# A nanobody against a mixed oily and polar site on ClpC

How does a protein cover an oily patch that has charges all around it? Burying hydrocarbon pays, but stripping water from a polar group costs energy unless a new partner replaces it. That was the problem posed by this site on the putative ClpC of Dictyoglomus, the ATP-binding subunit of a Clp protease, represented here by what may be a single domain.

The target: MKTLKFRSESIISSAEELVLSFSSPSMDAEHLLLSIINDKNNGACKILKKIGIDLGRIKAELERELKAQKTNQYDLSPISQKVFKILDYAQSFAKEMGKEIIDAEHLLLGILKESTSFASKLLLDNGVSIEKVLKEIKS

The starting nanobody, numbered sequentially rather than by an antibody scheme: QVQLVESGGGLVQAEGSLRLSCLVSGDIGAFQVLGWYRQAPGKQREFVARIILFDRLAYADSVRGRFTISKDNSKKTLYLQMGSLQPEDTAVYYCRLESTDDYWGQGTQVTVSS

Backbone model:
């Protein structure tokens, strides 16, 4: 079994902490995106700011969604199927760019590519697309 | 295609020990959660132990300190070392691999006699 390294392993660890603090049934795309925003010093946040996104507003929307999903019922799956798809997409984006390490901007692209999560829809509704993110990475 | 095959179940006396194995075959991706679950007669299936991303371990409270989950990547095998076994540990034990798809083994019976 092979393990890929993340430059942003702290982003995934912080997403796990968010699951606990929001009493969420499992880790989902919203925890990943919120963790990216809370980390602040990463390529994804830099790109979102360049696109003109109000990160404070996105953070507030994610927190509201996570609070509404609070449950006493523990999920048998600690990580949602969407997150596994997001990670696979992030790996594919990193490989296409000649990178061996998955960074925050690849996670952001993975969220957008997965496309069905509240986080993905929130980003799209605020004018963030894969094309805009790729343009900023190449610039 | 991924397949999971459990072994090592059986009958054991209370306070005894048993080691379960789960052989993983097929092409698995880079990201997975490996775990053990159990289901006693008339009960819902419950979580026992798992290995999460970056090899972090988690245990159900009922087995913490008594059971140890581990893996051997070269042998493609997941293990559950069960110690201080009690009759309430009697169940069918299932191996699970979670990734973009969700895979379960066939289960192996563990019976703890008093």
């Amino acid at each position: 079994m092979k393990t890929l390294k993340f430059r942003s392993e702290s982003i995934i660890s912080s997403a796990e902490e968010l699951v606990l603090s929001f009493s969420s049934p499992s880790m989902d795309a919203e925890h990943l995106l919120l963790s990216i925003i809370n980390d602040k010093n990463n390529g994804a946040c830099k790109i979102l700011k360049k696109i003109g996104i109000d990160l404070g507003r996105i953070k507030a929307e994610l927190e509201r969604e996570l609070k509404a999903q609070k449950t006493n019922q523990y999920d048998l799956s600690p990580i949602s199927q969407k997150v596994f798809k997001i990670l696979d997409y992030a790996q594919s984006f990193a490989k296409e760019m000649g990178k061996e390490i998955i960074d925050a901007e690849h996670l952001l692209l993975g969220i957008l590519k997965e496309s069905t999560s509240f986080a993905s829809k929130l980003l799209l509704d605020n004018g963030v697309s894969i094309e805009k993110v790729l343009k900023e990475i190449k610039s | 295609q991924v397949q999971l095959v459990e072994s090592g179940g059986g009958l054991v006396q209370a306070e005894g020990s048993l080691r379960l194995s789960c052989l993983v075959s097929g092409d698995i991706g880079a990201f997975q959660v490996l775990g053990w679950y159990r289901q006693a007669p008339g009960k819902q299936r419950e979580f026992v132990a798992r290995i999460i991303l970056f090899d972090r371990l988690a245990y159900a409270d009922s087995v913490r300190g008594r059971f140890t989950i581990s893996k051997d990547n070269s042998k493609k095998t997941l293990y559950l070392q069960m110690g201080s076994l009690q009759p309430e540990d009697t169940a069918v034990y299932y191996c699970r691999l979670e990734s973009t798809d969700d895979y379960w083994g066939q289960g192996t019976q563990v019976t703890v006699s008093s």

On the target, Phe84 and Leu87 lay on a helix with Gln81, Lys85, Asp88 and Gln91. Beside them ran a loop from Leu76 to Ile79, and another helix supplied Glu9, Ile12 and Glu16.

Every structure and binding outcome here was computed, and none was measured. A script mutated the best design so far, the incumbent, and each new design was compared with it. Mutated residues always belong to the binder, and the residues they touch to the target.

## The two helices and the loop between them

We begin with Phe31Leu, Leu34Val and Arg56Thr. In CDR1, Phe31 had rested on target Leu87 and Gln91 and Leu34 had grazed Met1, while Arg56 in CDR2 formed a salt bridge with Glu16. Once these mutations were introduced, the nanobody was predicted to be a far weaker binder. Leu31 lay against Leu4, Phe84 and Leu87, and Val34 against Met1, but Thr56 found no partner. Losing the salt bridge, the aromatic ring, or both probably explained the drop.

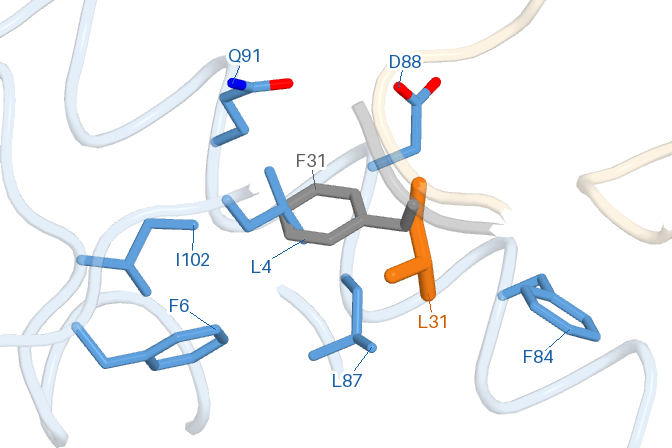
Phe31Leu near target Leu4, Phe84, Leu87 and Gln91, with the old side chain gray, the new one orange and target residues blue. Dashes in these pictures mark polar contacts in a single prediction; only those that persist from model to model count as bonds in the text.

Next came Ala30Leu, Ala58Ser and Ser99Gly. Ala30 had only brushed target Lys2 and Gln91, Ser99 had brushed Gln81 and Phe84, and Ala58 had no lasting contact. The mutations seemed to leave predicted affinity intact, and the incumbent stayed. Leu30 reached Leu4 and Gln91, while the other two positions remained peripheral. Extra contact at the edge apparently bought little.

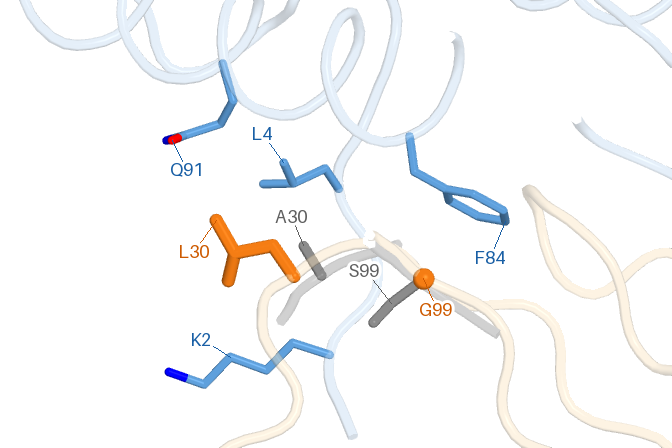
Ala30Leu and Ser99Gly beside target Lys2, Leu4, Phe84 and Gln91.

Another design combined Ile52Leu, Arg56Lys and Glu98Leu. Ile52 had skimmed target Glu16 and Ile79, and Arg56 had paired with Glu16. Glu98, in CDR3, had hydrogen-bonded to Ser77 and pressed against Phe84. This one was flagged as probably tighter, and it became the incumbent with all three mutations. Leu52 settled on Pro78, Lys56 kept the salt bridge, and Leu98 lay on Phe84. Binder Phe31 also gained Phe84, and the backbone of binder Thr100 bonded to Gln81. Replacing a carboxylate beside an aromatic ring with hydrocarbon plausibly helped, although no mutation was tested alone.

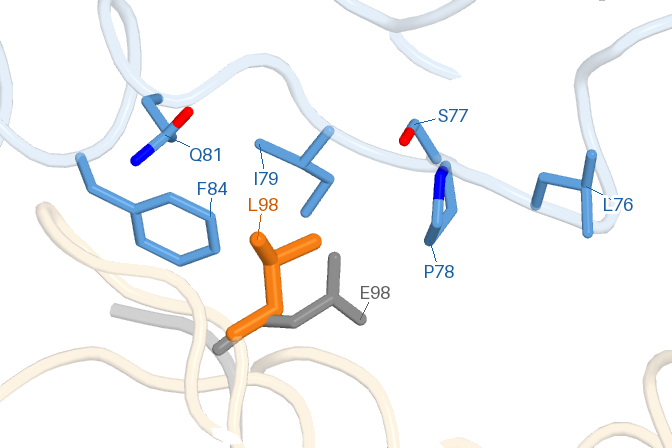
Glu98Leu among target Ser77, Pro78, Ile79, Gln81 and Phe84.

## CDR2 and its surroundings

Arg50Asn, Leu53Ile and Lys56Arg all fell in CDR2. Arg50 had bonded to the backbone of target Asp75 and leaned on Pro78, Leu53 had touched Ile79, and Lys56 had paired with Glu16. Following these mutations, the nanobody was expected to bind less tightly. Ile53 added Phe84, and Arg56 kept the bridge and added a hydrogen bond to Ser13, but Asn50 hardly reached Pro78. Asparagine may have been too short to cover the loop.

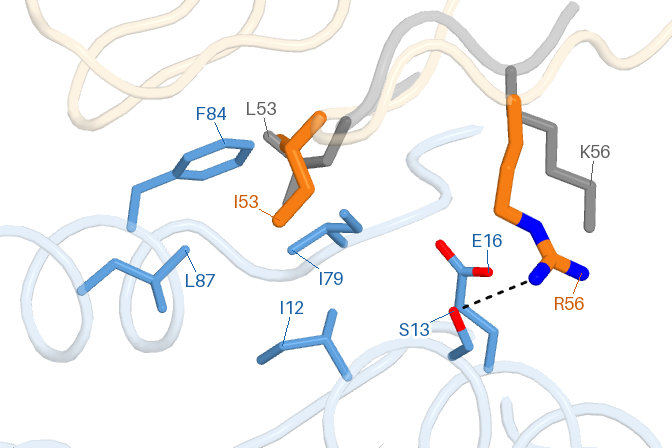
Leu53Ile and Lys56Arg near target Ser13, Glu16, Ile79 and Phe84.

Then came Ala30Thr, Leu53Met and Asp102Ser. Ala30 had been in faint contact with target Lys2 and Gln91, Asp102 with Gln81, and Leu53 had sat on Ile79. With these in place, modelled binding fell. Thr30 gained a hydrogen bond to Gln91 and Ser102 stayed marginal, but Met53 left Ile79 for Leu87, and binder Phe31 lost Leu4. Giving up Ile79 was one possible cost.

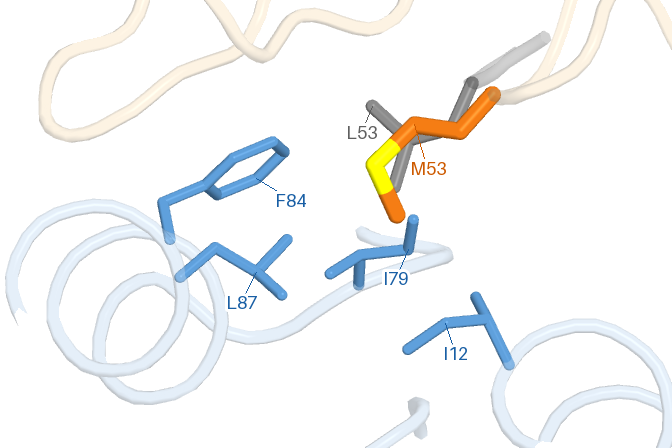
Leu53Met with target Ile12, Ile79, Phe84 and Leu87.

## Around target Phe84

In CDR3, the script tried Arg96Lys, Thr100Ile and Asp101Gly. Arg96 had bonded to the backbone of target Leu76, Thr100 had lain across Phe84 and Lys85, and Asp101 had grazed Gln81. The computed effect on target engagement was a reduction. Lys96 preserved its bond and Gly101 remained near Gln81. Ile100 kept its backbone bond and Phe84 but exchanged Lys85 for Asp88, and hydrocarbon against a carboxylate may have been a poor trade.

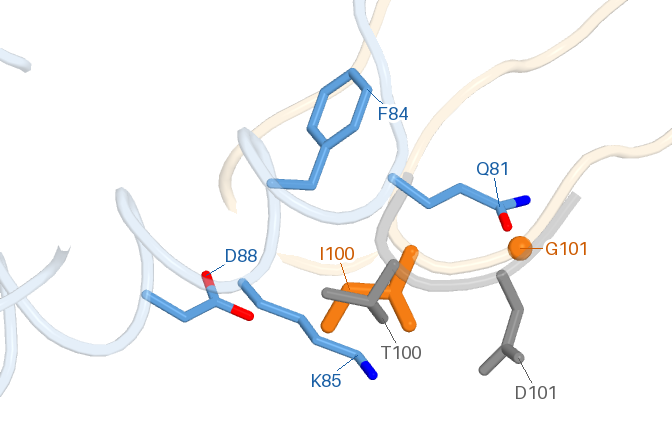
Thr100Ile and Asp101Gly beside target Gln81, Phe84, Lys85 and Asp88.

Val33Ile added one methylene to a CDR1 residue that rested on target Phe84. Once it was introduced, the nanobody became a weaker binder in the prediction. Ile33 touched Ile79 as well as Phe84, so the contacts did not explain the loss. Perhaps the extra bulk fitted poorly among the neighbours it had in this design.

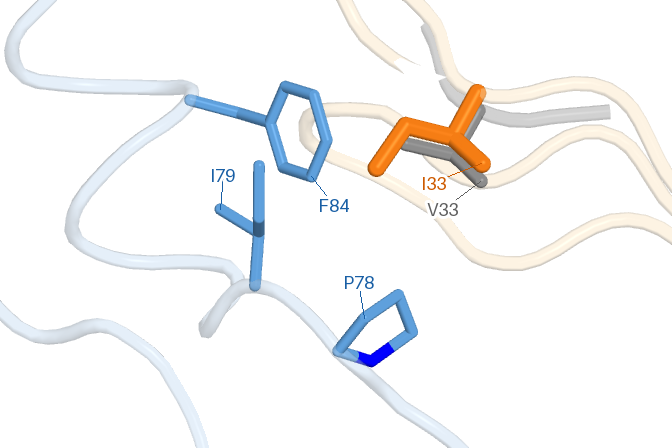
Val33Ile against target Pro78, Ile79 and Phe84.

Leu98Trp, Thr100Gln and Asp101Ser came together. Leu98 had covered target Phe84, Thr100 had touched Phe84 and Lys85, and Asp101 had sat loosely by Gln81. The mutations seemed to diminish predicted affinity greatly. Yet Trp98 spread over Ser77, Ile79, Gln81 and Phe84 and bonded to the Ile79 backbone, Gln100 added a hydrogen bond to Asp88, and Ser101 changed little. The large indole may have crowded the site; more contact need not mean a better fit.

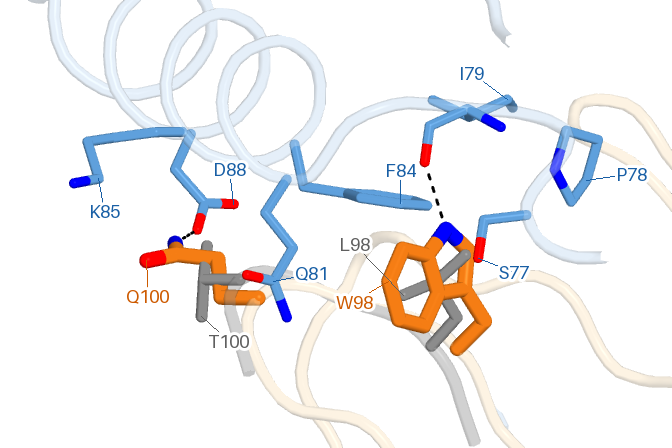
Leu98Trp and Thr100Gln along target Ser77, Ile79, Gln81, Phe84 and Asp88.

Leu98Ile exchanged the leucine on target Phe84 for its isomer. It was flagged as probably far looser than the incumbent. Ile98 touched Ser77, Pro78 and Phe84, while binder Phe31 lost Leu4. With size and greasiness essentially unchanged, shape was the likely cause: isoleucine branches right beside the backbone, which may have disturbed how CDR3 sat.

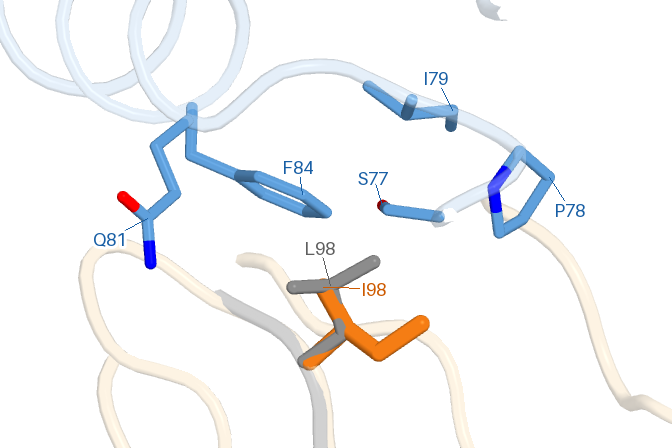
Leu98Ile beside target Ser77, Pro78 and Phe84.

The next design carried Phe31Ser, Arg96Ser and Ser99Lys. In the incumbent, Phe31 nestled among target Leu4, Phe84, Leu87, Asp88, Gln91 and Ile102. Arg96 held the Leu76 backbone, and Ser99 skimmed Gln81 and Phe84. Following these mutations, the nanobody was expected to bind far less tightly. Ser31 retained only Leu87 and a new hydrogen bond to Asp88. Ser96 let go of Leu76, which binder Arg50 picked up, and Lys99 met Phe84 as binder Leu98 lost it. Removing the ring from its largely oily recess was the likeliest cost.

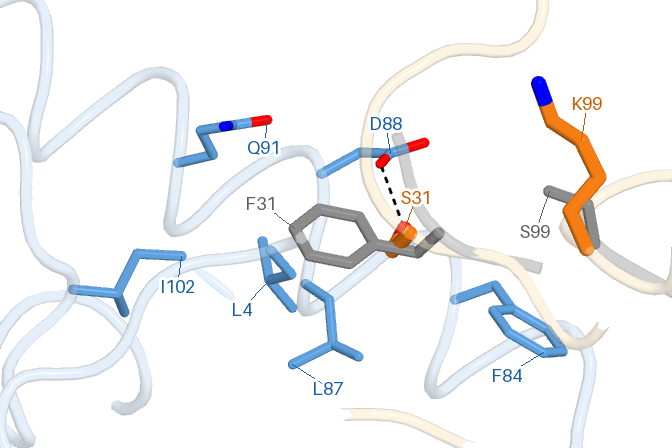
Phe31Ser and Ser99Lys near target Leu4, Phe84, Leu87, Asp88 and Ile102.

## CDR1 and the target's loop

Gly29Pro altered a CDR1 residue with no stable contact on the target. With it in place, predicted binding rose, and this design became the incumbent. Pro29 made no lasting contact either, so any benefit was presumably indirect. Glycine is flexible and proline restricts the backbone, so the mutation may have held CDR1 nearer its bound shape.

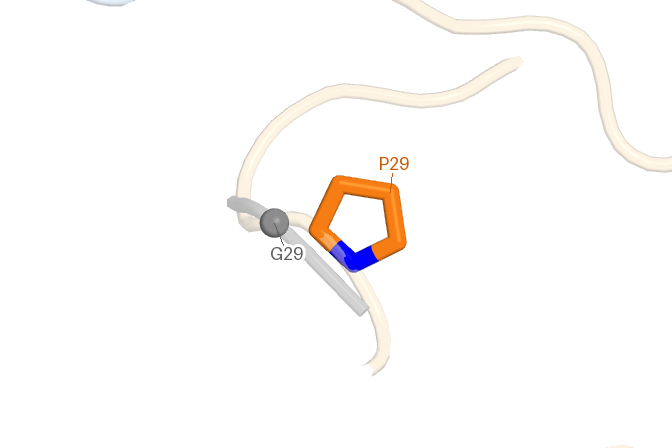
Gly29Pro, with no target residue close enough to be drawn.

Arg50Tyr replaced the arginine that bonded to the backbone of target Asp75 and lay on Pro78. Its computed effect on engagement was about neutral, and it was not kept. Tyr50 lost the hydrogen bond but still covered Pro78, while binder Phe31 lost Phe84 and binder Leu98 lost Pro78. Aromatic rings sit well on proline, and covering it may have mattered more than the bond.

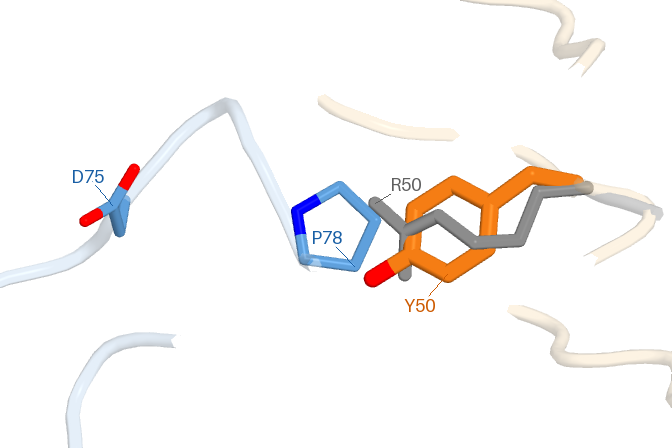
Arg50Tyr beside target Asp75 and Pro78.

Leu34Arg, Arg50Gln and Leu98Glu followed. Leu34 had grazed target Met1, Arg50 had held Asp75 and Pro78, and Leu98 now spanned Pro78 and Phe84. Once they were introduced, the modelled binder was weaker. Arg34 found no partner, and Gln50 and Glu98 made only glancing contacts. CDR1 shifted as well, gaining Thr3 while binder Phe31 lost Phe84 and binder Val33 lost Ile79. The polar replacements probably left Pro78 and Phe84 poorly covered.

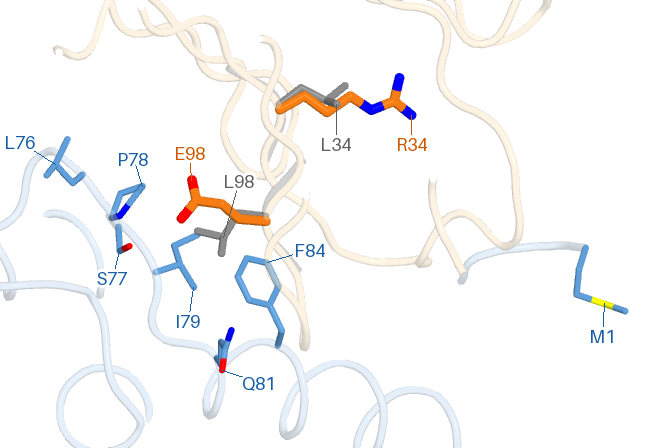
Leu98Glu and Leu34Arg with target Met1, Ser77, Pro78 and Phe84.

Val33Thr swapped a methyl for a hydroxyl on a residue that now touched both target Ile79 and Phe84. It seemed to diminish the predicted affinity. Thr33 kept only Phe84, binder Arg50 lost its bond to Asp75, and binder Leu98 lost Pro78. Because threonine is so close to valine in shape, its polarity probably ill suited this oily spot.

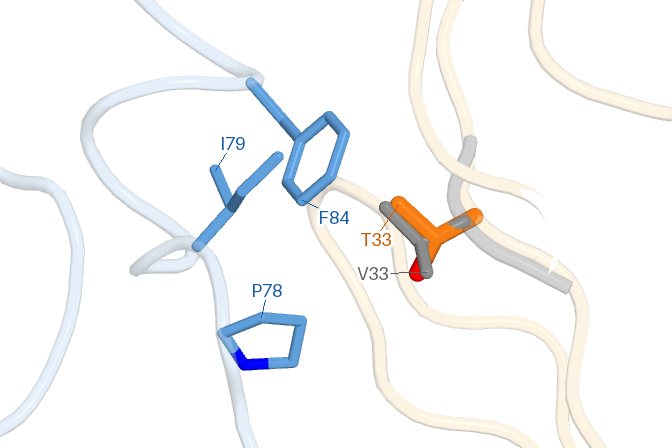
Val33Thr near target Pro78, Ile79 and Phe84.

## The polar rim and the centre it surrounds

Ile28Phe, Thr100Arg and Asp102Lys were tried together. Ile28 had brushed target Met1 and Asp102 had brushed Gln81, while Thr100 lay on Phe84 and Lys85. The design was flagged as probably much looser. Phe28 had no partner, but Arg100 formed a salt bridge with Asp88 and Lys102 bonded to Ser77. Meanwhile binder Phe31, Val33 and Arg50 lost their holds on Phe84, Ile79 and Asp75, respectively. The new polar links, competing with water, apparently could not repay those central losses.

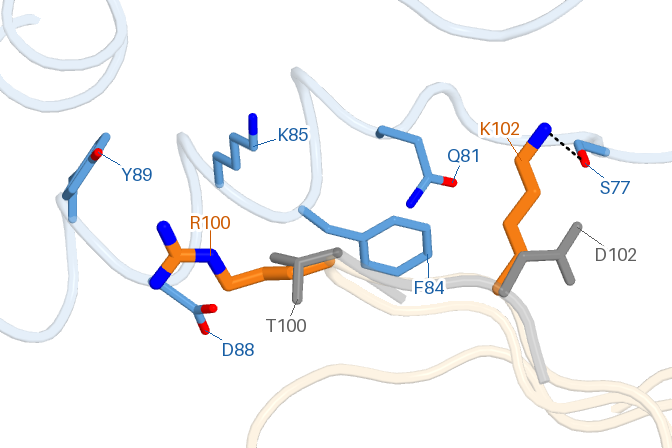
Thr100Arg and Asp102Lys along target Ser77, Gln81, Lys85 and Asp88.

Another CDR3 design held Leu98Tyr, Ser99Arg and Asp102Thr. Leu98 had covered target Pro78 and Phe84, Ser99 had skimmed Gln81 and Phe84, and Asp102 had just reached Gln81. Following these mutations, the nanobody was expected to bind much less tightly. Tyr98 touched Ser77 and Phe84 and bonded to the Ile79 backbone, Arg99 bridged to Asp88, and Thr102 lost contact. As with tryptophan, a ring at position 98 may have been too bulky, though neither was tested alone.

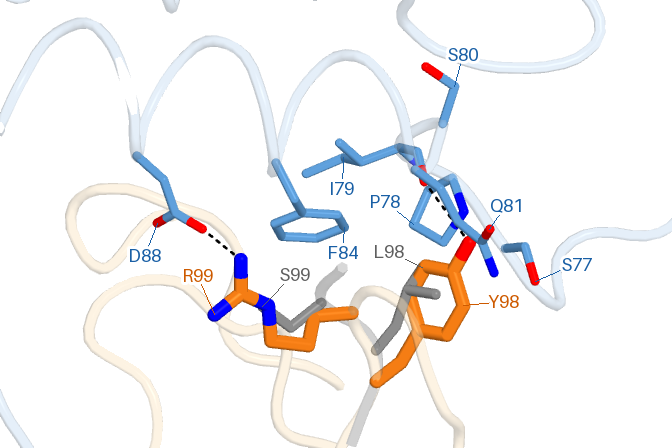
Leu98Tyr and Ser99Arg near target Ser77, Ile79, Phe84 and Asp88.

Gln32Arg changed a CDR1 residue in slight contact with target Met1 and Phe84. With it in place, modelled binding stayed level, and the incumbent remained. Arg32 lay along Met1, and binder Phe54 picked up Leu4. Contacts near the end of the target's chain, which may be mobile, seemed to add little.

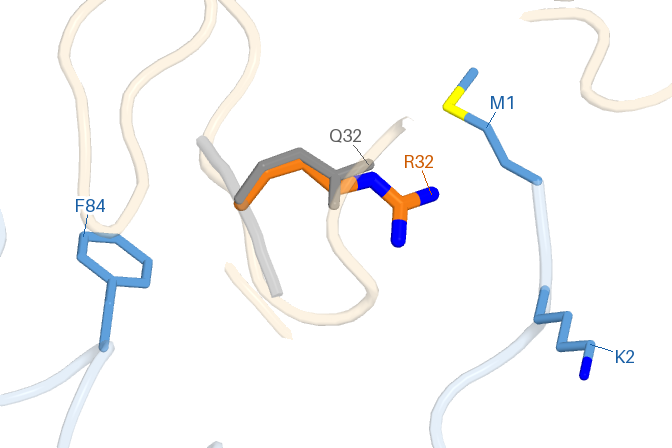
Gln32Arg beside target Met1, Lys2 and Phe84.

Val33Ile, Arg96Ser and Asp101Gly then appeared together. Val33 had rested on target Ile79 and Phe84, Arg96 had bonded to the Leu76 backbone, and Asp101 had grazed Gln81. The computed effect on engagement was an improvement, and all three passed into a new incumbent. Ile33 spanned Pro78, Ile79 and Phe84, and Gly101 stayed marginal. Ser96 released Leu76, but binder Arg50 moved its bond there from Asp75 and binder Trp104 settled against it. Binder Leu52 and Leu98 both left Pro78.

Each of these mutations had appeared in a losing design, Val33Ile on its own. Perhaps removing the arginine let the interface repack around isoleucine, or Pro29 had changed the setting; the designs did not separate these possibilities.

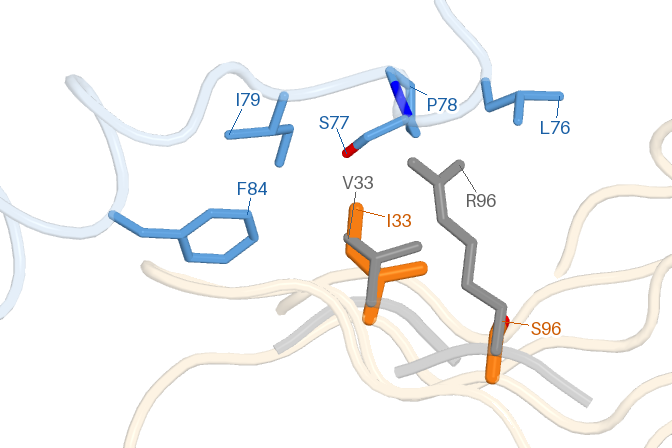
Val33Ile and Arg96Ser near target Leu76, Pro78, Ile79 and Phe84.

## The whole interface

That design was the best overall, with a confidently modelled interface and far better predicted binding than the start. It carried Gly29Pro, Val33Ile, Ile52Leu, Arg56Lys, Arg96Ser, Glu98Leu and Asp101Gly.

Its sequence: QVQLVESGGGLVQAEGSLRLSCLVSGDIPAFQILGWYRQAPGKQREFVARILLFDKLAYADSVRGRFTISKDNSKKTLYLQMGSLQPEDTAVYYCSLLSTGDYWGQGTQVTVSS

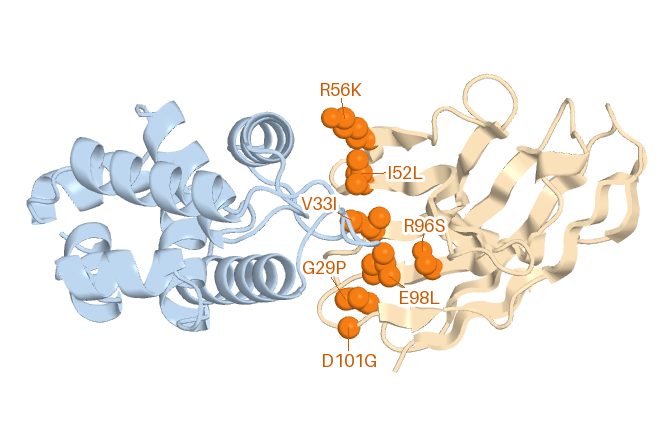
The final complex, with the target pale blue, the binder pale orange and side chains that differ from the start as orange spheres.

So what did this target want? The predictions favored well-fitted nonpolar cover for its Pro78, Ile79, Phe84 and Leu87. On the binder, that meant phenylalanine at 31, leucine at 53, and valine or isoleucine at 33, depending on context. Leucine was preferred at 98, although it ended up against target Ser77, and proline at 29 seemed to help from behind.

Around that centre, the favored designs had a positive charge at 56 for target Glu16, arginine or tyrosine at 50 over Pro78, and threonine at 100 on Phe84 and Lys85. Binder Tyr37 and Trp104 held target Leu76, and binder Phe54 covered Glu9 and Ile12, though none of these was varied.

The predictions argued against isoleucine at 98 and a hydroxyl at 33. Less directly, they disfavored rings or an acid at 98, smaller residues at 31, amides at 50, and long side chains reaching for target Asp88 at the expense of the fit at the centre.